# Fitting a minibinder to a haloacid dehalogenase

The target is an (S)-2-haloacid dehalogenase from Alphaproteobacteria, an enzyme that removes halogens from small organic acids.

Target sequence: MAAKWFPEAVAFDVIETVFSLEELRPLLVAAGLPSEALELWFAQILRDGFALDASGVYRPFRDVASATLETYIVERRDAAATRLAAVIDGFAQLKPHPDAGIAFRRLHEAGIRIFTLTNGSTEATAKLLQASGLDQFVEETLSVDDVRHWKPRREVYLYAAQRAGIAAGKLALVAAHGWDVHGAGCAGLRTVYIARSNKYPRIMRAPDAVVESLAEASEALVHYGIPSTRDRGDGWKATARSRHKPLKMASPGLG

Starting binder, 63 residues: MSERDYELAREFVEELERRGFSDEEVVEGARLMFRAIMAEEGKEISEERMREVLEEFVREKRR

The two are predicted to dock like this:
Amino acid sequence: MAAKWFPEAVAFDVIETVFSLEELRPLLVAAGLPSEALELWFAQILRDGFALDASGVYRPFRDVASATLETYIVERRDAAATRLAAVIDGFAQLKPHPDAGIAFRRLHEAGIRIFTLTNGSTEATAKLLQASGLDQFVEETLSVDDVRHWKPRREVYLYAAQRAGIAAGKLALVAAHGWDVHGAGCAGLRTVYIARSNKYPRIMRAPDAVVESLAEASEALVHYGIPSTRDRGDGWKATARSRHKPLKMASPGLG
Amino acid sequence: MSERDYELAREFVEELERRGFSDEEVVEGARLMFRAIMAEEGKEISEERMREVLEEFVREKRR
């Protein structure tokens, strides 16, 4: 009856979830592309990566990103090739969201093990974590390269649980992407959706929690680990759960 | 980022090209310009501020 919902480990999605894409925007402009190309291009990377995976073909994220970026090329001289390469290299140069440090520290102090799980490369993720100081909290950086399937394939999430040495139901996935949360839930993981820009898609498998930031995700994983999805599909941070809010308002993990 | 901020950023890049900076230097300058835009916290960057950023970049890249 009194089941504990505290995960033993968390796998964070990396790109957009922990690290903002905004550092790519100036690189796209320098390559001669409009500023709004960022969102469209990133969506196309995912679409093509998913299509390749669905058809039984594995291509690394960098290759898909390079190929899709070429669809936006205005005819340019050889100099444009260097600027396009800078865009692709920029995936290793992103900045974390401001609350990532607080969130990772809070989870670490609660004894929750931290992993990352990306469609990108381990190398790029390691550079991002190192530059931001978040690497001190991360036990292992995991990539789809290791299993040669893209998220949201079940194999990817089960691989993460295997690497953590825990049952799938003891691993939580945190992501700002509905397709990632959906895939993780279908694989039996606990899920936290970070709704920064969009509501969670109703057609996808509901997350265990919906929050608005990494800091809130860490709070949900430590303090609100009882899923009340029977009452609501939109998460349990709703007003009923906020009656538990502790007066211990400590600025947890103030950096 | 406003459309005006984007236009100023594009003009910044074009000016670096006119001054003969390498592709790597243009990329570096674009990053600097965007940081200056983001430092305005939602307000449009002024042309005066853009010129200051450009002048600082050029001064730092003197050989």
């Amino acid at each position: 009856m009194a089941a504990k919902w505290f995960p033993e480990a968390v796998a964070f999605d990396v790109i957009e979830t922990v690290f903002s894409l905004e550092e790519l925007r100036p690189l796209l402009v320098a390559a001669g592309l409009p500023s709004e190309a960022l969102e469209l291009w990133f969506a196309q990377i995912l679409r093509d990566g998913f299509a390749l995976d669905a058809s039984g073909v594995y291509r690394p994220f960098r290759d898909v990103a390079s190929a899709t970026l070429e669809t936006y090329i205005v005819e340019r001289r050889d100099a444009a090739a260097t600027r396009l390469a800078a865009v692709i290299d920029g995936f290793a140069q992103l900045k974390p969201h401001p609350d990532a440090g607080i969130a990772f520290r809070r989870l670490h102090e609660a004894g929750i093990r931290i992993f990352t799980l990306t469609n990108g490369s381990t190398e790029a993720t390691a550079k991002l974590l190192q530059a931001s100081g978040l690497d001190q909290f991360v036990e292992e950086t995991l990539s789809v390269d290791d299993v040669r399937h893209w998220k949201p394939r079940r194999e990817v999430y089960l691989y993460a649980a295997q690497r953590a040495g825990i049952a799938a139901g003891k691993l939580a996935l945190v992501a700002a992407h509905g397709w990632d949360v959906h895939g993780a839930g279908c694989a039996g993981l606990r899920t936290v959706y970070i709704a920064r820009s969009n509501k969670y898609p109703r057609i996808m498998r509901a997350p265990d929690a919906v929050v608005e930031s990494l800091a809130e995700a860490s709070e949900a994983l430590v303090h609100y680990g009882i899923p009340s999805t029977r009452d609501r599909g939109d998460g349990w941070k709703a007003t009923a759960r906020s009656r538990h809010k502790p007066l211990k308002m400590a600025s947890p993990g103030l950096g | 980022m406003s459309e005006r901020d984007y236009e100023l950023a594009r003009e910044f890049v074009e000016e670096l090209e006119r001054r003969g900076f390498s592709d790597e230097e243009v990329v570096e300058g674009a990053r600097l310009m965007f940081r200056a835009i983001m430092a305005e916290e939602g307000k449009e960057i002024s042309e005066e501020r853009m010129r200051e950023v450009l002048e600082e970049f050029v001064r730092e890249k003197r050989r």

The site spans two helical stretches of the target, E22 to A30 and T82 to A86, plus loop residues L33 to S35, Q93 and K95. Every structure and binding outcome here is calculated, not measured. Each candidate is compared with the parent sequence, meaning the best design so far.

## 1. What is the net effect of E to W at position 17?

A large predicted loss in binding. The binder's E17 rests against the target's R83 and forms a salt bridge with it. Tryptophan is bulky and uncharged, which may be why the candidate has no reliable docked arrangement.

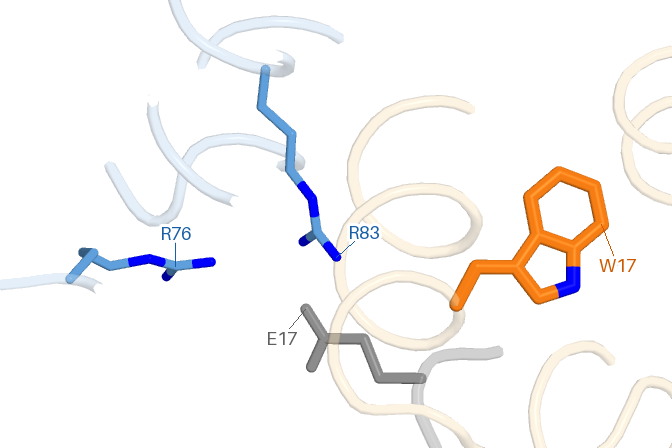
E to W at position 17, overlaid on the parent's pose near target R76 and R83, with the old side chain gray, the new one orange and target residues blue. The close-ups each come from a single predicted structure, whose polar contacts are dashed; only those that persist from model to model count as bonds in the text.

## 2. In which direction does V to I at position 27 push binding?

Upward, by prediction. Valine, in the binder's second helix, touches the target's A86, and isoleucine reaches R83 as well. The added nonpolar contact seems to outweigh a lost salt bridge between binder R31 and target E23. I27 joins the parent sequence.

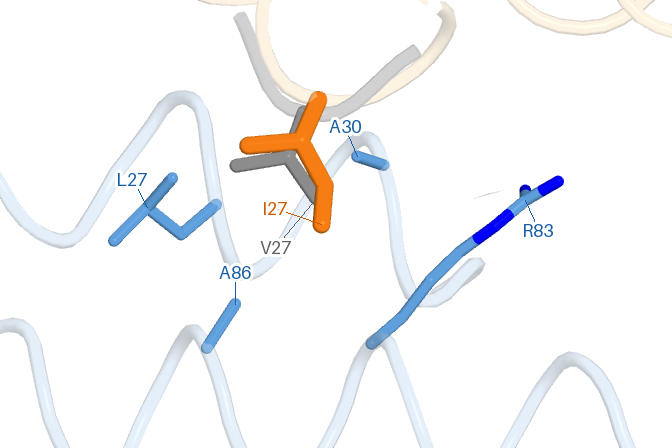
V to I at position 27, with target L27, A30, R83 and A86.

## 3. What follows from A to E at position 9?

Decline, in the model. Alanine, in the first helix, only grazes the target's V29. Glutamate presses against it and hydrogen-bonds to target S35, while binder Y6 and V13 also gain contacts. Placing a charge beside nonpolar V29 may cost more than these additions return.

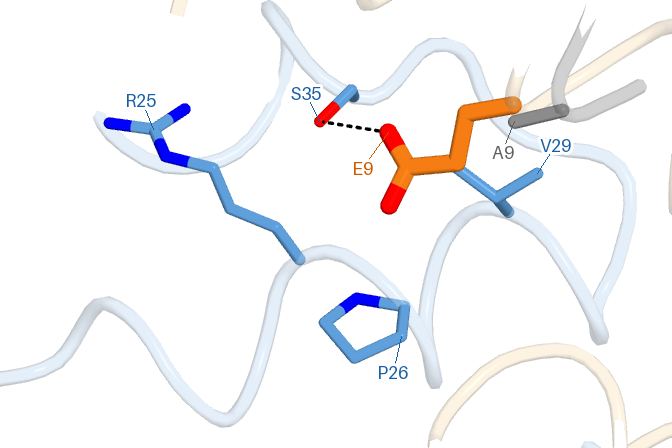
A to E at position 9, with target R25, P26, V29 and S35.

## 4. What does V to F at position 13 do overall?

Predicted binding falls sharply. Valine sits against the target's A30, and phenylalanine adds V29. Meanwhile, binder F34 shifts from target R25 to E23, suggesting that the ring is too large to fit without disturbing the interface.

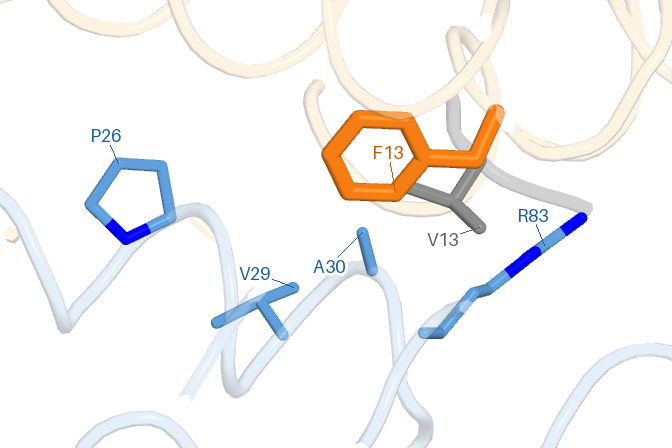
V to F at position 13, with target P26, V29, A30 and R83.

## 5. Which way does A to L at position 9 move binding?

Computed binding goes up. Where alanine hardly reaches the target's V29, leucine lies against both V29 and P26. This patch apparently suits a hydrocarbon side chain better than glutamate. Binder R35 also gains a salt bridge to target E23, though it approaches the similarly charged K95. L9 is carried forward.

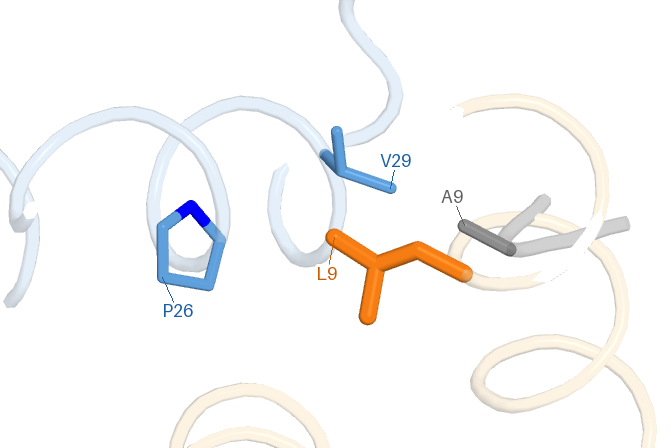
A to L at position 9, with target P26 and V29.

## 6. What comes of D to F at position 5, V to I at 26, F to W at 34 and E to D at 47?

A steep predicted decline. Binder positions 5 and 47 make no lasting target contact before or after, and position 26 keeps touching target R83. Binder F34 meets target E22, E23 and P26, whereas tryptophan retains only P26. That makes W34 a suspect, though no substitution is isolated.

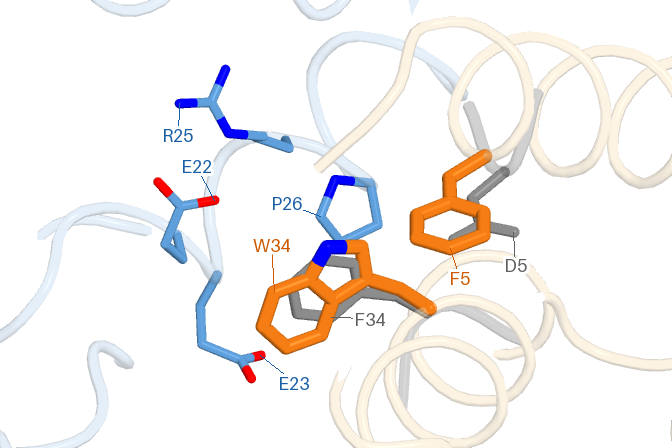
F to W at position 34 and D to F at 5, with target E22, E23, R25 and P26.

## 7. What is the net effect of Y to L at position 6, D to W at 23, R to A at 31 and R to K at 35?

A heavy loss in modelled binding, with no dependable pose. In the parent sequence, Y6 hydrogen-bonds to target R25 and R31 to target Q93, while D23 and R35 form salt bridges to target R83 and E23. Only the lysine preserves the chemistry needed, so the losses probably add up.

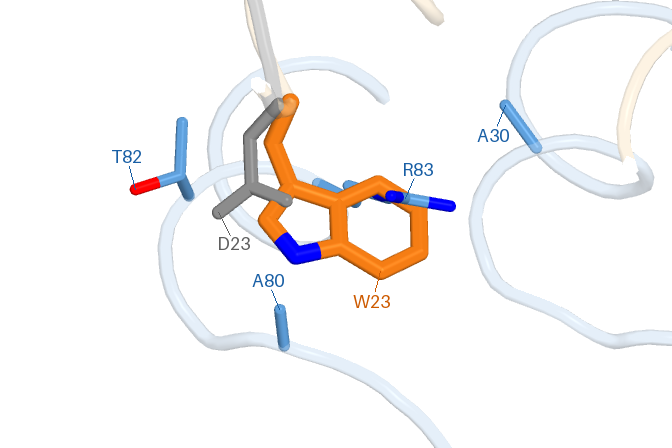
D to W at position 23, overlaid on the parent's pose near target A30, T82 and R83.

## 8. Where does F to L at position 21 take binding?

Nowhere much, the prediction says. Neither side chain at this binder loop position makes sustained contact with the target, which fits the result. The parent sequence keeps F21.

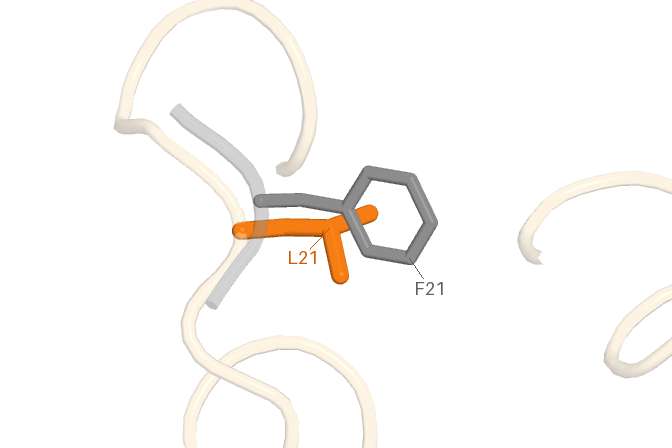
F to L at position 21, with no target residue close enough to draw.

## 9. What follows from L to Y at position 9, R to E at 10, E to N at 24 and I to F at 27?

A severe computed decline, and the docking becomes uncertain. Binder R10 and E24 only brush target V29 and T82, but L9 fits against target P26 and V29, and I27 against R83 and A86. Aromatic rings may crowd these spots, although the polar changes could also contribute.

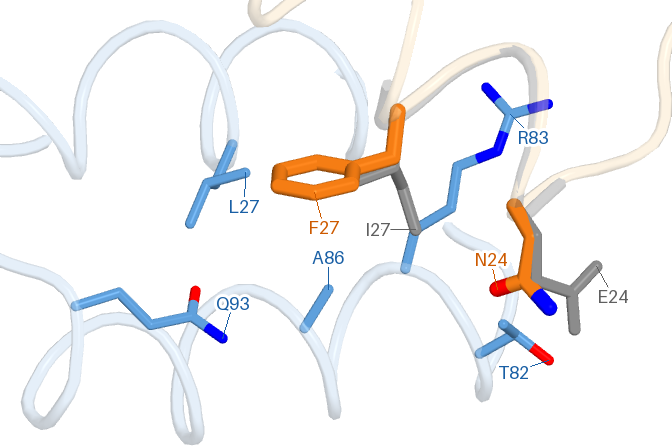
I to F at position 27 and E to N at 24, overlaid on the parent's pose near target L27, T82, R83 and A86.

## 10. What is the net result of D to E at position 23, A to E at 30, R to K at 31 and F to A at 34?

A large predicted loss, with no trustworthy pose. Binder A30 and F34 both sit against the target's P26, so adding a charge and removing the ring plausibly spoil that fit. The other substitutions keep their charges but alter the reach toward target R83 and Q93.

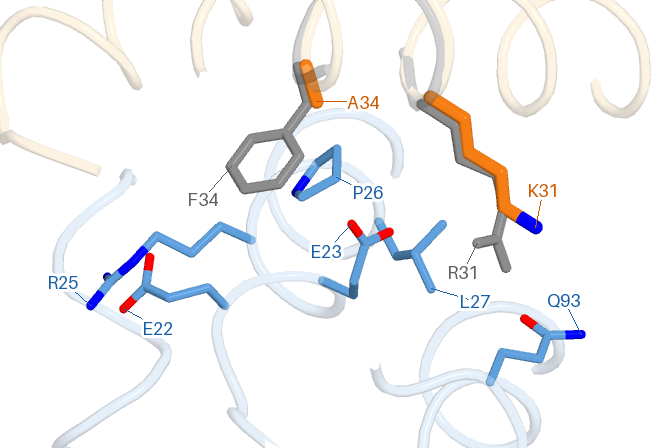
R to K at position 31 and F to A at 34, overlaid on the parent's pose near target E22, E23, P26, L27 and Q93.

## 11. In which direction do Y to D at position 6, V to A at 13, F to L at 34 and R to Y at 35 push binding?

Far downward in the model, which cannot place the binder with confidence. The smaller side chains offer less surface for target R25 and S35 (from position 6), A30 (from 13) and P26 (from 34). Tyrosine also cannot reproduce R35's salt bridge to target E23. The individual costs are unknown.

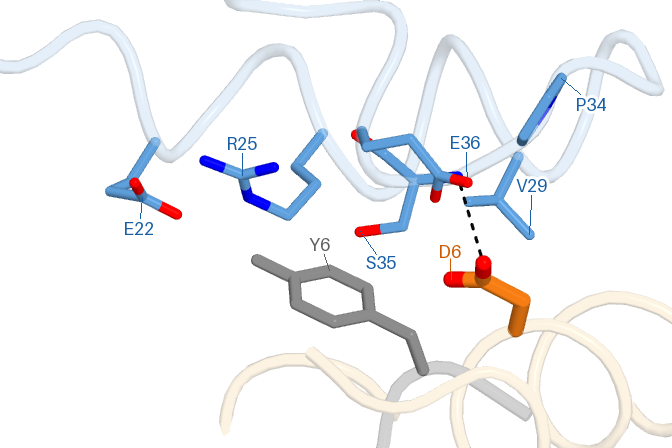
Y to D at position 6, with target R25, V29, P34 and S35.

## 12. What is the consequence of E to D at position 44?

Essentially none is predicted. Both acids sit in a binder loop without steady target contact. Elsewhere, binder Y6 trades packing against target R25 for V29 and P34, and binder E17 gains a salt bridge to target R76, to no evident benefit. E44 stays.

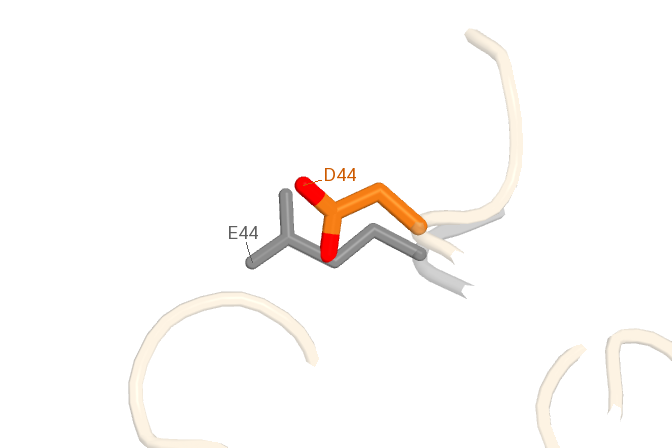
E to D at position 44, with no target residue within drawing range.

## 13. What is the net effect of M to F at position 1, V to I at 26, R to H at 35 and E to L at 40?

A gain in predicted binding. Unlike methionine, binder F1 settles against target R25. H35 replaces the salt bridge to target E23 with a hydrogen bond and packing, and removes a positive charge near target K95. Binder I26 still touches target R83, and position 40 remains out of contact.

Binder E3 now hydrogen-bonds to target S35, and Y6 shifts from target R25 toward V29 and the backbone of L33. Credit cannot be divided, and all four substitutions enter the parent sequence.

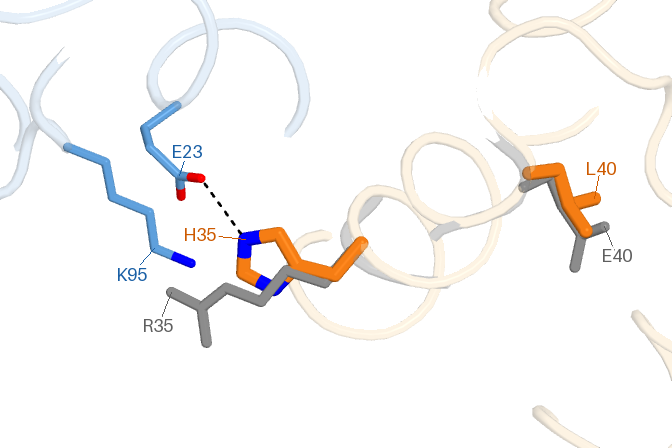
R to H at position 35 and E to L at 40, with target E23 and K95.

## 14. Which way do D to W at position 23, I to W at 27, R to W at 31 and F to M at 34 move binding?

Steeply down, by computation, leaving no convincing pose. The tryptophans replace residues that meet target R83, A86, L27 and Q93, while methionine removes the ring beside target P26. Crowding and lost polar partners are both plausible causes.

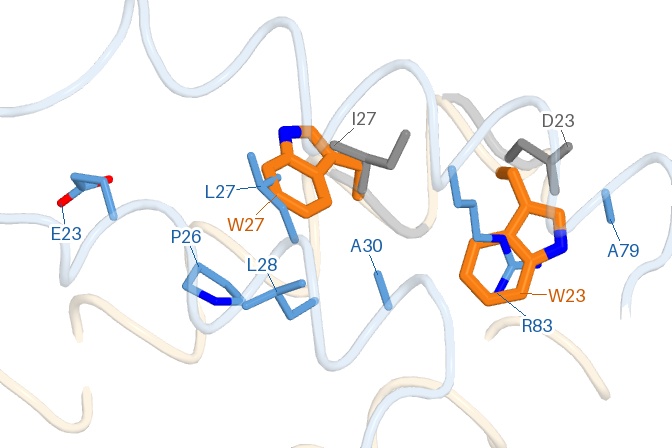
D to W at position 23 and I to W at 27, overlaid on the parent's pose near target P26, L27, A30 and R83.

## 15. What follows from D to A at position 23?

A large predicted decline. Binder D23 lies against target T82 and R83, forming a salt bridge with the latter. Alanine just skims R83. Because this substitution stands alone, it points to the importance of aspartate's charge and reach.

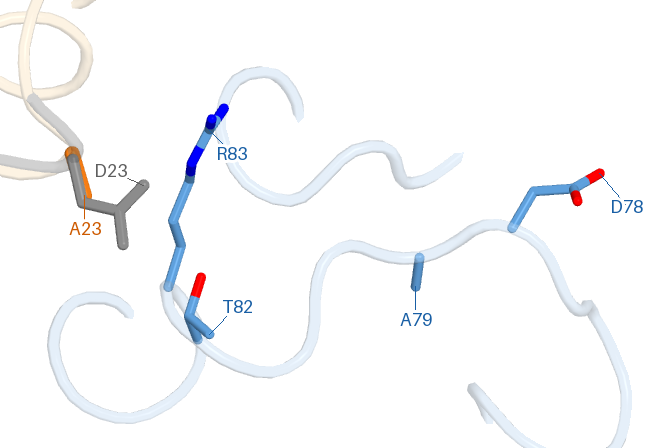
D to A at position 23, with target A79, T82 and R83.

## What this target wants

The best design is candidate 13, predicted to bind far better than the start, with a confidently modelled interface. It carries F1, L9, I26, I27, H35 and L40.

Final sequence: FSERDYELLREFVEELERRGFSDEEIIEGARLMFHAIMALEGKEISEERMREVLEEFVREKRR

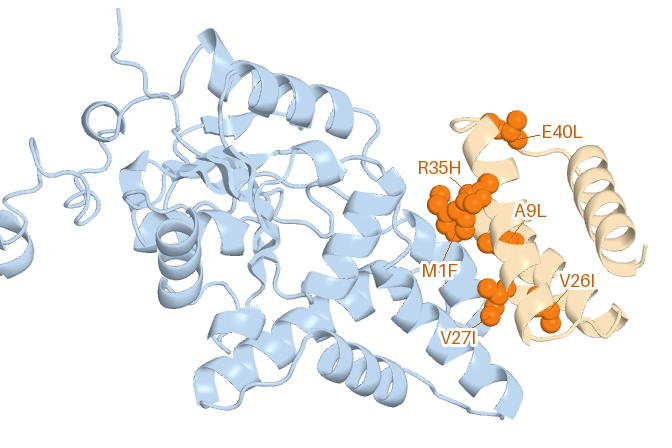
The final complex, with the target pale blue, the binder pale orange and side chains that differ from the start as orange spheres.

The predictions favor acids at binder positions 17 and 23, flanking the target's R83. They also favor modest aliphatic side chains: leucine at 9 against target P26 and V29, valine at 13 against A30, and isoleucine at 27 against R83 and A86.

With less direct evidence, they support keeping binder Y6 by the target's L33 to S35 loop, A30 and F34 against target P26, and R31 reaching target Q93. Binder F1 and H35, beside target R25 and E23, are supported only as part of a group.

The modelled results argue against a negative charge at binder position 9, a bulky ring at 13, losing either acid beside target R83, and replacing several core contacts at once.